# Reshaping a minibinder for a molybdopterin synthase sulfur carrier subunit

Our target is the molybdopterin synthase sulfur carrier subunit from Candidatus Hadarchaeia.

Target sequence: MKIKVTFYTRLKEFTGEAQTTVELEENGTVLDLMKKLAEKYGKPFEEYVLDPNQGIKPYIKVVAKAPATGEKLKDGSSVSILLDTDAFLKGRKEVEIYPIIGGG

Starting binder, 87 residues: GKPINVDDLKVFFNDNDELVLIMPDGTVIEIPVKGLSAKELIEKLKKVAEEYVEIARKKGYEITEKQKKELFEKMKKFVEEEEKKSQ

Structure prediction before any mutation:
Amino acid sequence: MKIKVTFYTRLKEFTGEAQTTVELEENGTVLDLMKKLAEKYGKPFEEYVLDPNQGIKPYIKVVAKAPATGEKLKDGSSVSILLDTDAFLKGRKEVEIYPIIGGG
Amino acid sequence: GKPINVDDLKVFFNDNDELVLIMPDGTVIEIPVKGLSAKELIEKLKKVAEEYVEIARKKGYEITEKQKKELFEKMKKFVEEEEKKSQ
């Protein structure tokens, strides 16, 4: 399956681009996606988003449309879902990745 | 019902002219703001808070009227502070 990935803020400094597409197995997880991105962009990206135990750093937020077809409020605002590291990406077309630093 | 912590709310602008709300239960709301005044955005945030409560209740969270007001006031304060920086 193909997932469109959008990078925000500091992540674009590591990737050099705002968006990419990643191909995953049908049972691919958020963690699998992050590992593929680390392979693509190299060590500086990897060290920013993954810890030494290959978990996703707590300041990295991965967001996808919710439910699988995307939900909107009455005013057209998008409703999305924060995904856990082990969440499956099956049925998702696009994710957004934010580095949210400042909570600790 | 499951409780929420109002202090878990995150509010920020992204690089794509959207106000991003990460709500305490993990719901993320992305509001296009291009062409909106701060007053218009704050009026949208009232409605967003009402709709969020419905979304969270479907997930089994309990949100009081006080908590709804607190969420709205935090979002409003953020918008007001950001407008001051731009003037």

Every structure and binding outcome we discuss is computed, and none is measured.

## I31N

We begin with I to N at position 31 of the binder, a strand residue that only grazes the target's S77. This yields a binder predicted to grip far less firmly than the incumbent, our best design so far.

The mutant has no reliable pose on the target. So slight a contact hardly explains that, but the isoleucine may support the binder's own fold, a job that suits polar asparagine poorly.

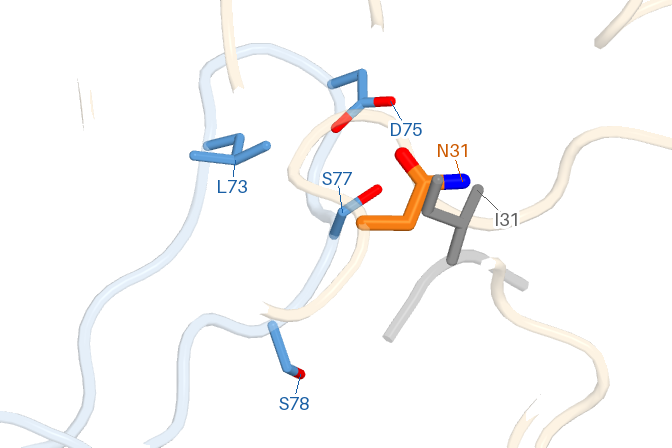
I31N laid onto the earlier design's pose, with the old side chain gray, the new one orange, and target residues L73, D75, S77 and S78 blue. The close-ups each come from a single predicted structure, whose polar contacts are dashed; only those that persist from model to model count as bonds in the text.

## D15E and K59S

Next come D to E at position 15 and K to S at position 59. The binder's loop residue D15 rests on target Y8 and T9, hydrogen bonds to the T9 backbone and forms a salt bridge with K12. Its helix residue K59 brushes target I81. The mutant is predicted to perform on par with the incumbent, which stays.

E15 keeps all the aspartate's contacts, as befits another acid. S59 makes no lasting contact, and the binder's I55 slips off target V79.

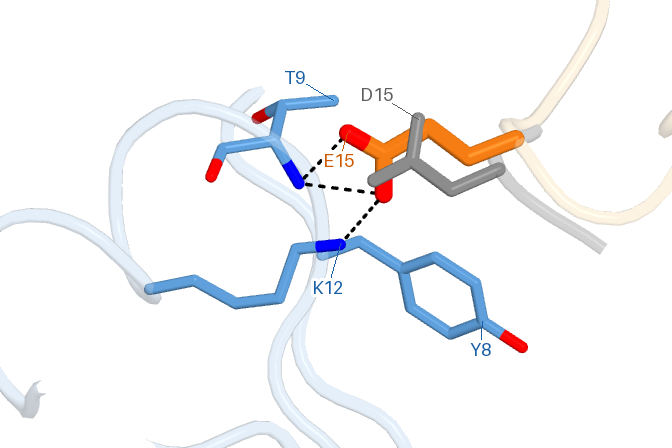
D15E with target residues Y8, T9 and K12.

## N16Q and K44P

Now take N to Q at position 16, which lightly touches target Y8, and K to P at position 44, which forms a salt bridge with target D75. Predicted binding strength shrinks sharply.

No dependable pose emerges. Proline is the likelier culprit, since it removes the charge and tends to disrupt a helix like this one, though we cannot separate the two replacements.

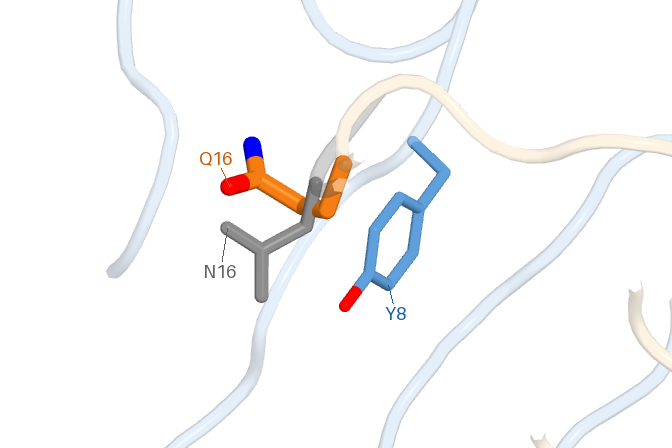
N16Q beside target Y8.

## D15E

Here is D to E at position 15 alone, at the loop that meets target Y8, T9 and K12. We'd expect binding to be stronger than the incumbent's, so this mutant takes over.

Glutamate keeps the T9 contacts and the K12 salt bridge, although it no longer packs on Y8 in this model. Its extra carbon may let the acid reach its partners more comfortably. In hindsight, K59S probably offset this gain earlier.

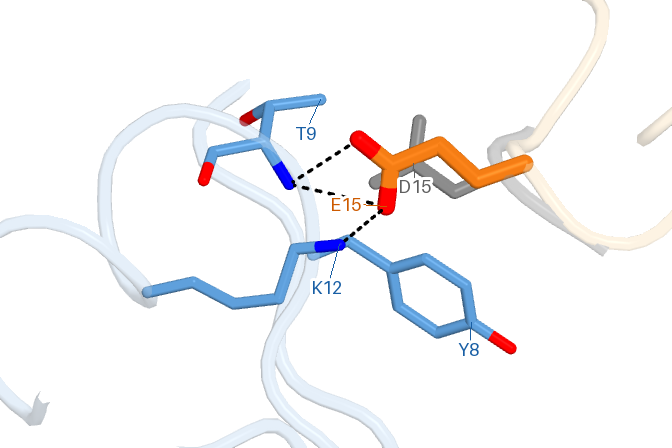
D15E on its own, with target Y8, T9 and K12.

## V28L and E30Y

We try V to L at position 28 and E to Y at position 30, both on the binder strand that pairs with the target's. V28 nestles against target V63, S80, I81 and L82, with a backbone hydrogen bond to S80. E30 bonds to target S78 backbone to backbone, bridges to K65 and sits near the like-charged E96. In predicted binding, the advantage goes overwhelmingly to the incumbent.

The model cannot place this mutant with confidence. Two larger side chains may crowd the paired strands.

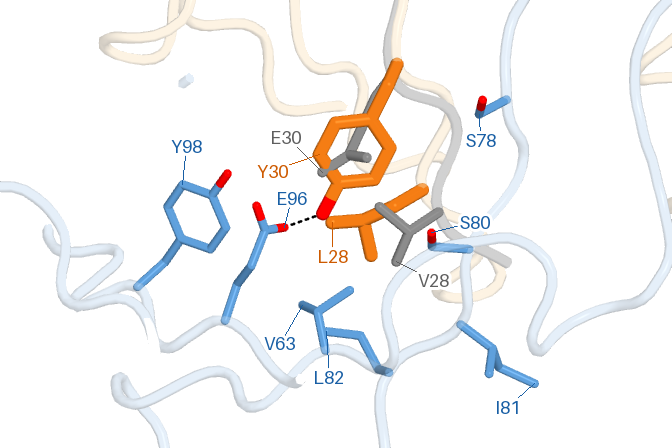
V28L and E30Y with target V63, S78, S80, I81, L82, E96 and Y98.

## I29L and E51Y

The replacements here are I to L at position 29 and E to Y at position 51. Both old residues lean on target L73, and E51 also packs on K74 and hydrogen bonds to its backbone. The resulting binder is predicted to grip less firmly than the incumbent.

L29 shifts from L73 to target V79, while Y51 keeps only L73. Losing the hold on K74 plausibly costs something, though the shift at position 29 could too.

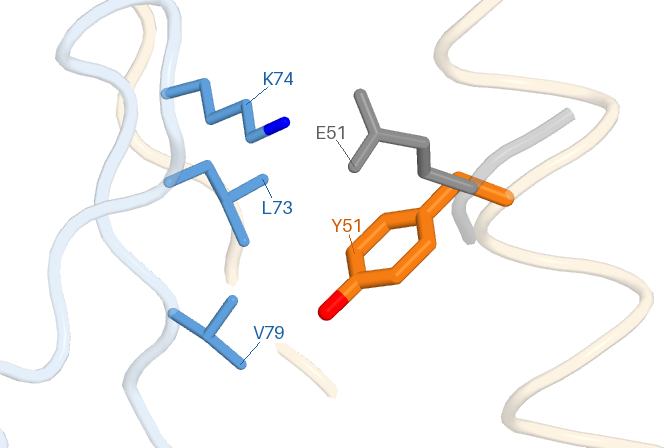
E51Y with target L73, K74 and V79.

## V28M and E51Q

Consider V to M at position 28, in the hydrophobic patch around target V63 and L82, with E to Q at position 51, against target L73 and K74. This mutant is predicted to perform far worse than the incumbent.

It finds no convincing pose. Methionine may be too long for the valine's space, and glutamine gives up the negative charge, so either could be responsible.

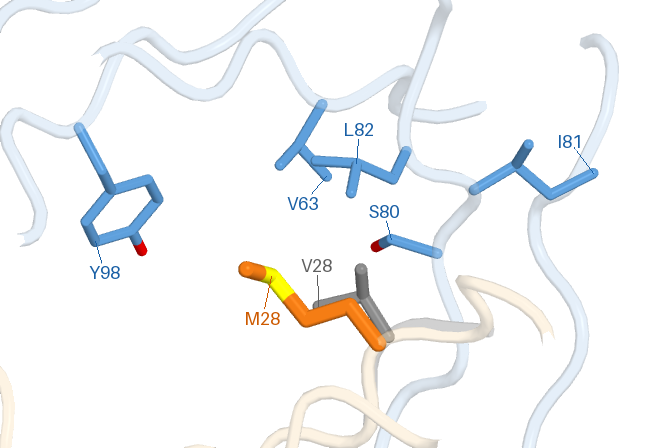
V28M with target V63, S80, I81, L82 and Y98.

## P32I and E51K

Now we pair P to I at position 32, which skims target S77, with E to K at position 51, which holds the target's K74 backbone. Computed binding strength falls steeply.

Again the placement is uncertain. A positive charge beside K74 may be unwelcome, and removing proline may loosen the binder's strand.

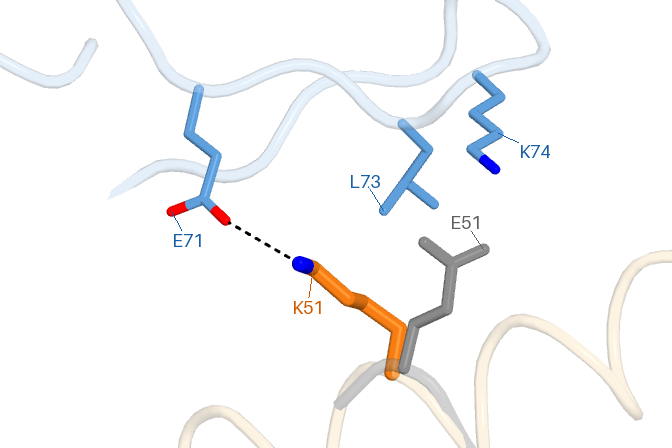
E51K with target E71, L73 and K74.

## E15A and E51A

This mutant has E to A at position 15 and E to A at position 51. The first glutamate engages target T9 and K12, the second L73 and K74. We'd expect much weaker binding than the incumbent's.

No trustworthy pose remains. Alanine's methyl group can form neither a hydrogen bond nor a salt bridge, so two separate anchors probably go at once.

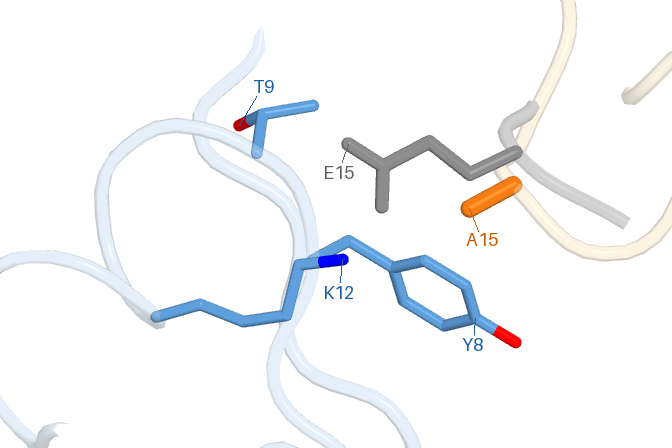
E15A with target Y8, T9 and K12.

## F12N and G26T

We turn to F to N at position 12 and G to T at position 26. The binder's F12 lies against target Y98 and I100, and G26 shares a backbone hydrogen bond with target L82. The predicted contest goes to the incumbent by a wide margin.

The mutant has no settled position on the target. Asparagine offers little hydrophobic surface, and threonine may not accept the backbone shape that glycine allows.

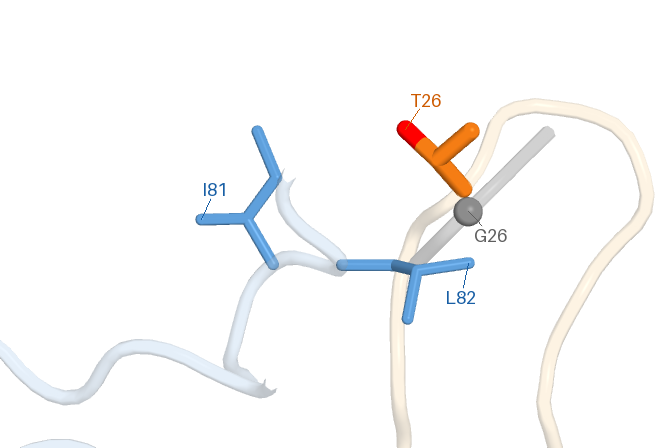
G26T with target I81 and L82.

## E15K and V28T

Next are E to K at position 15, the salt bridge partner of target K12, and V to T at position 28, which packs on target V63 and L82. They yield a binder predicted to hold far less firmly than the incumbent.

We get no reliable pose. Lysine would face a like charge, and threonine, though shaped like valine, would bring a hydroxyl into a greasy patch.

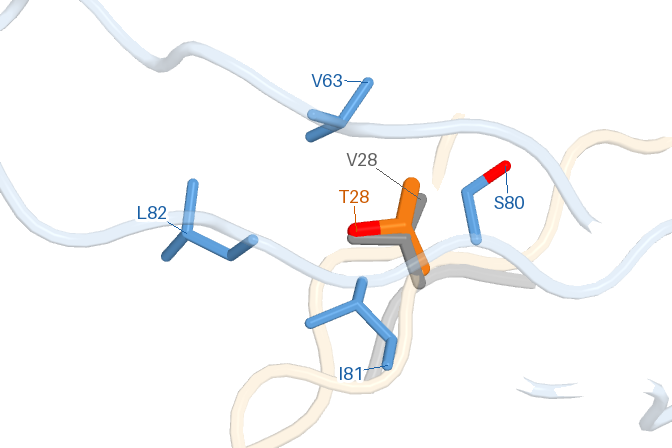
V28T with target V63, S80, I81 and L82.

## F12Y and I55L

Here we make F to Y at position 12, against target Y98 and I100, and I to L at position 55, against target V79. The mutant's predicted performance is far below the incumbent's.

The model is unsure where it sits, and the contacts do not explain why such mild replacements cost so much. An added hydroxyl or a moved branch may disturb tight packing.

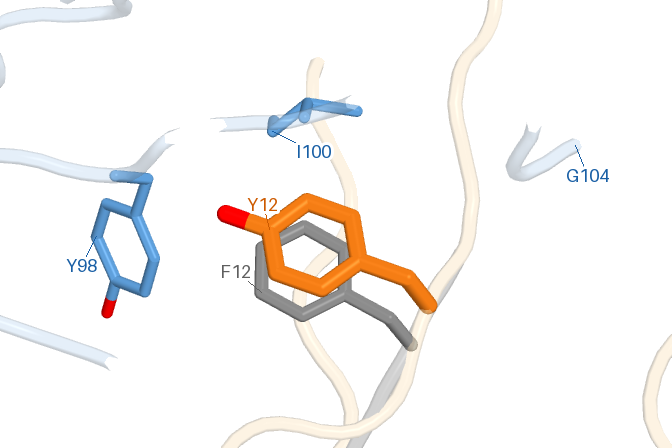
F12Y with target Y98, I100 and G104.

## E30K and I31V

Take E to K at position 30 and I to V at position 31. E30 lies between an opposite charge, target K65, and a like one, target E96, while I31 grazes target S77. Predicted binding strength grows, and this mutant becomes the incumbent.

K30 keeps the backbone bond to S78 and trades the K65 bridge for one with E96. V31 lightly touches target D75 and S77 and, unlike asparagine, remains hydrophobic. There are apparent costs, as the binder's E51 nears the acidic D75 and its V28 stops packing on S80. Turning repulsion from E96 into attraction is the likeliest benefit, but neither replacement is tested alone.

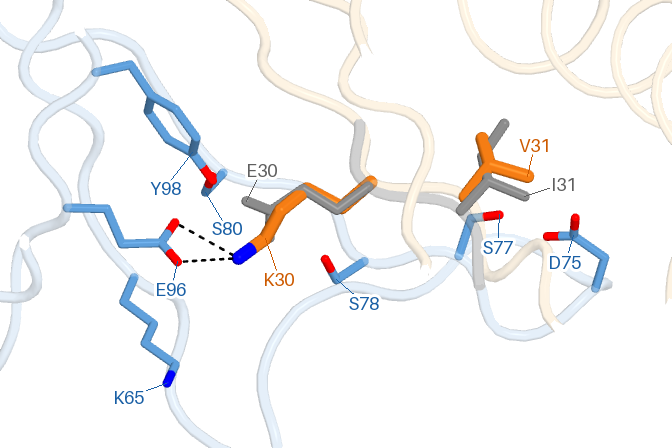
E30K and I31V with target K65, D75, S77, S78, S80, E96 and Y98.

## I4V

Now comes I to V at position 4, a loop residue with no persistent target contact. We'd expect binding on par with the incumbent's, and the incumbent stays.

Valine makes no lasting contact either, so trimming one carbon here probably goes unnoticed at the interface.

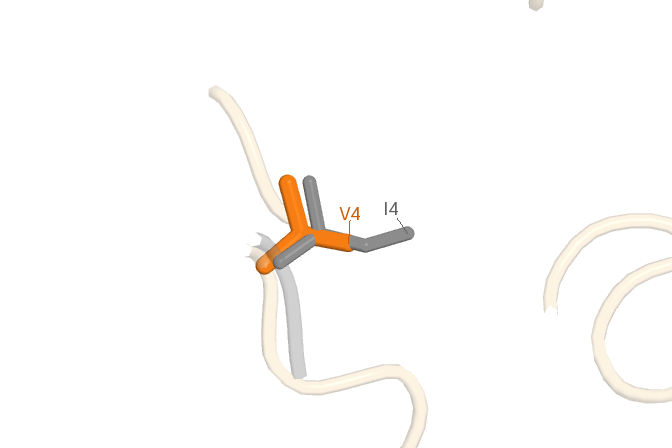
I4V, with no target residue near enough to draw.

## E15K

We make E to K at position 15 alone. In the incumbent, this glutamate contacts target Y8 and T9 and bridges to K12. On predicted binding, the advantage is the incumbent's.

K15 loses all steady contact with the target. Elsewhere the binder's V28 regains S80, and its I55 leaves V79. With the charge reversal isolated, we can reasonably infer that target K12 favors an acid opposite it.

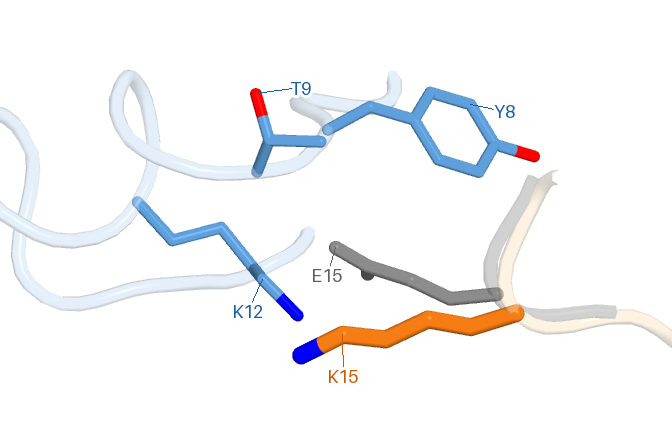
E15K with target Y8, T9 and K12.

## F12N and V48I

This mutant combines F to N at position 12, on target Y98 and I100, with V to I at position 48, on target L73. It yields a much looser predicted grip than the incumbent's.

N12 only brushes target I100 and I101, while I48 keeps L73 and adds D75. The binder's E51 moves clear of D75, but its N14 stops packing on Y98 and its I55 loses V79. The missing phenyl ring is the likelier cause, since it seems to support a wider patch of contacts.

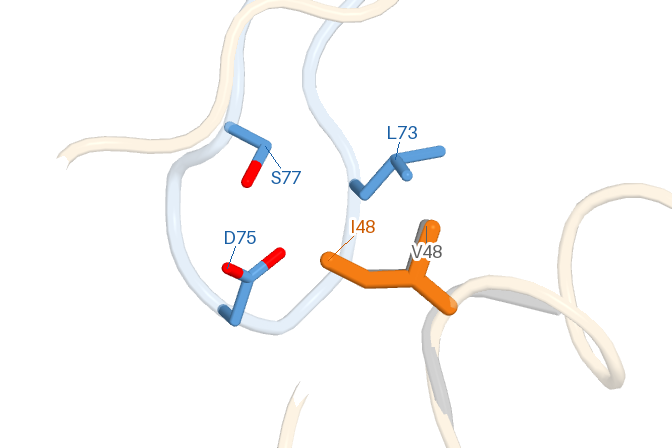
V48I with target L73, D75 and S77.

## K10Y and K44R

We try K to Y at position 10, which has no stable target contact, and K to R at position 44, which packs on target D75 and bridges to it. The mutant is predicted to outperform the incumbent, and it takes its place.

Y10 now lies against target K61 and I100, and R44 preserves both interactions with D75. The binder's I22 also gains target L82, and its E51 is no longer close to D75. The ring's added packing probably helps, although arginine may share the credit.

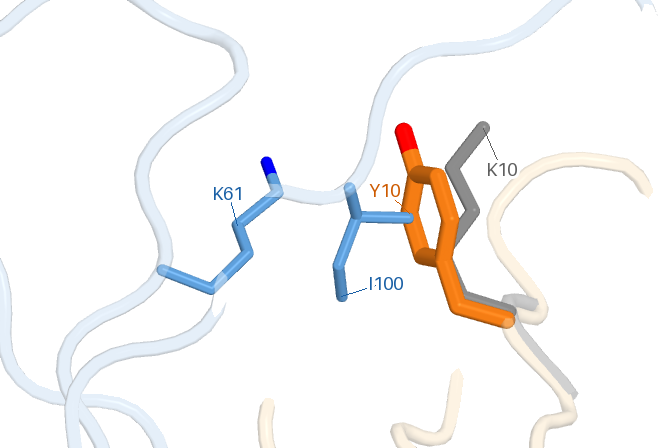
K10Y with target K61 and I100.

## V28I and K59W

Here are V to I at position 28, packed against target V63, S80, I81 and L82, and K to W at position 59, at the fringe of target I81. Predicted binding strength drops drastically, so we keep the incumbent.

No credible pose appears. Even one extra carbon may overfill the valine's site, or the bulky tryptophan may interfere.

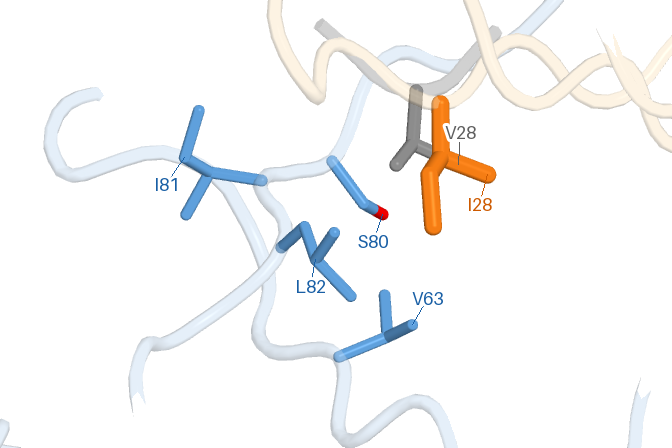
V28I with target V63, S80, I81 and L82.

## What this target asks of a binder

The best design carries K10Y, D15E, E30K, I31V and K44R. It has a confidently modelled interface and is predicted to bind far better than the start.

Final sequence: GKPINVDDLYVFFNENDELVLIMPDGTVIKVPVKGLSAKELIERLKKVAEEYVEIARKKGYEITEKQKKELFEKMKKFVEEEEKKSQ

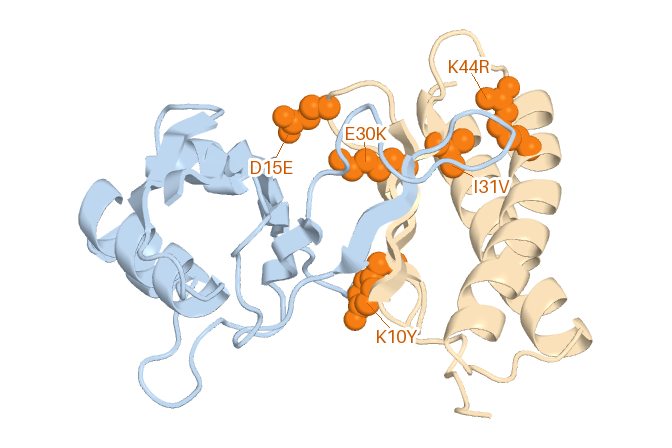
The final complex, with the target pale blue, the binder pale orange, and side chains that differ from the start as orange spheres.

The predictions favor a binder strand whose G26, V28 and K30 pair with the target's backbone at L82, S80 and S78. Valine appears to suit position 28: leucine, methionine, threonine and isoleucine all fare badly, though always alongside another replacement. Position 31 seems to need a hydrophobic side chain.

Around that strand, they favor aromatic rings at binder positions 10 and 12, with tyrosine on target K61 and I100 and phenylalanine on Y98 and I100. The binder's I29 and V48 cover target L73, its I55 covers V79, and its E51 holds the K74 backbone. They also favor matched charges, with binder glutamate 15 facing target K12, lysine 30 facing E96 and arginine 44 facing D75.

The predictions argue against a positive charge at binder position 15 and polar asparagine at 31. Less certainly, because the replacements come in pairs, they warn against proline at 44 and against giving up F12, G26, V28 or E51.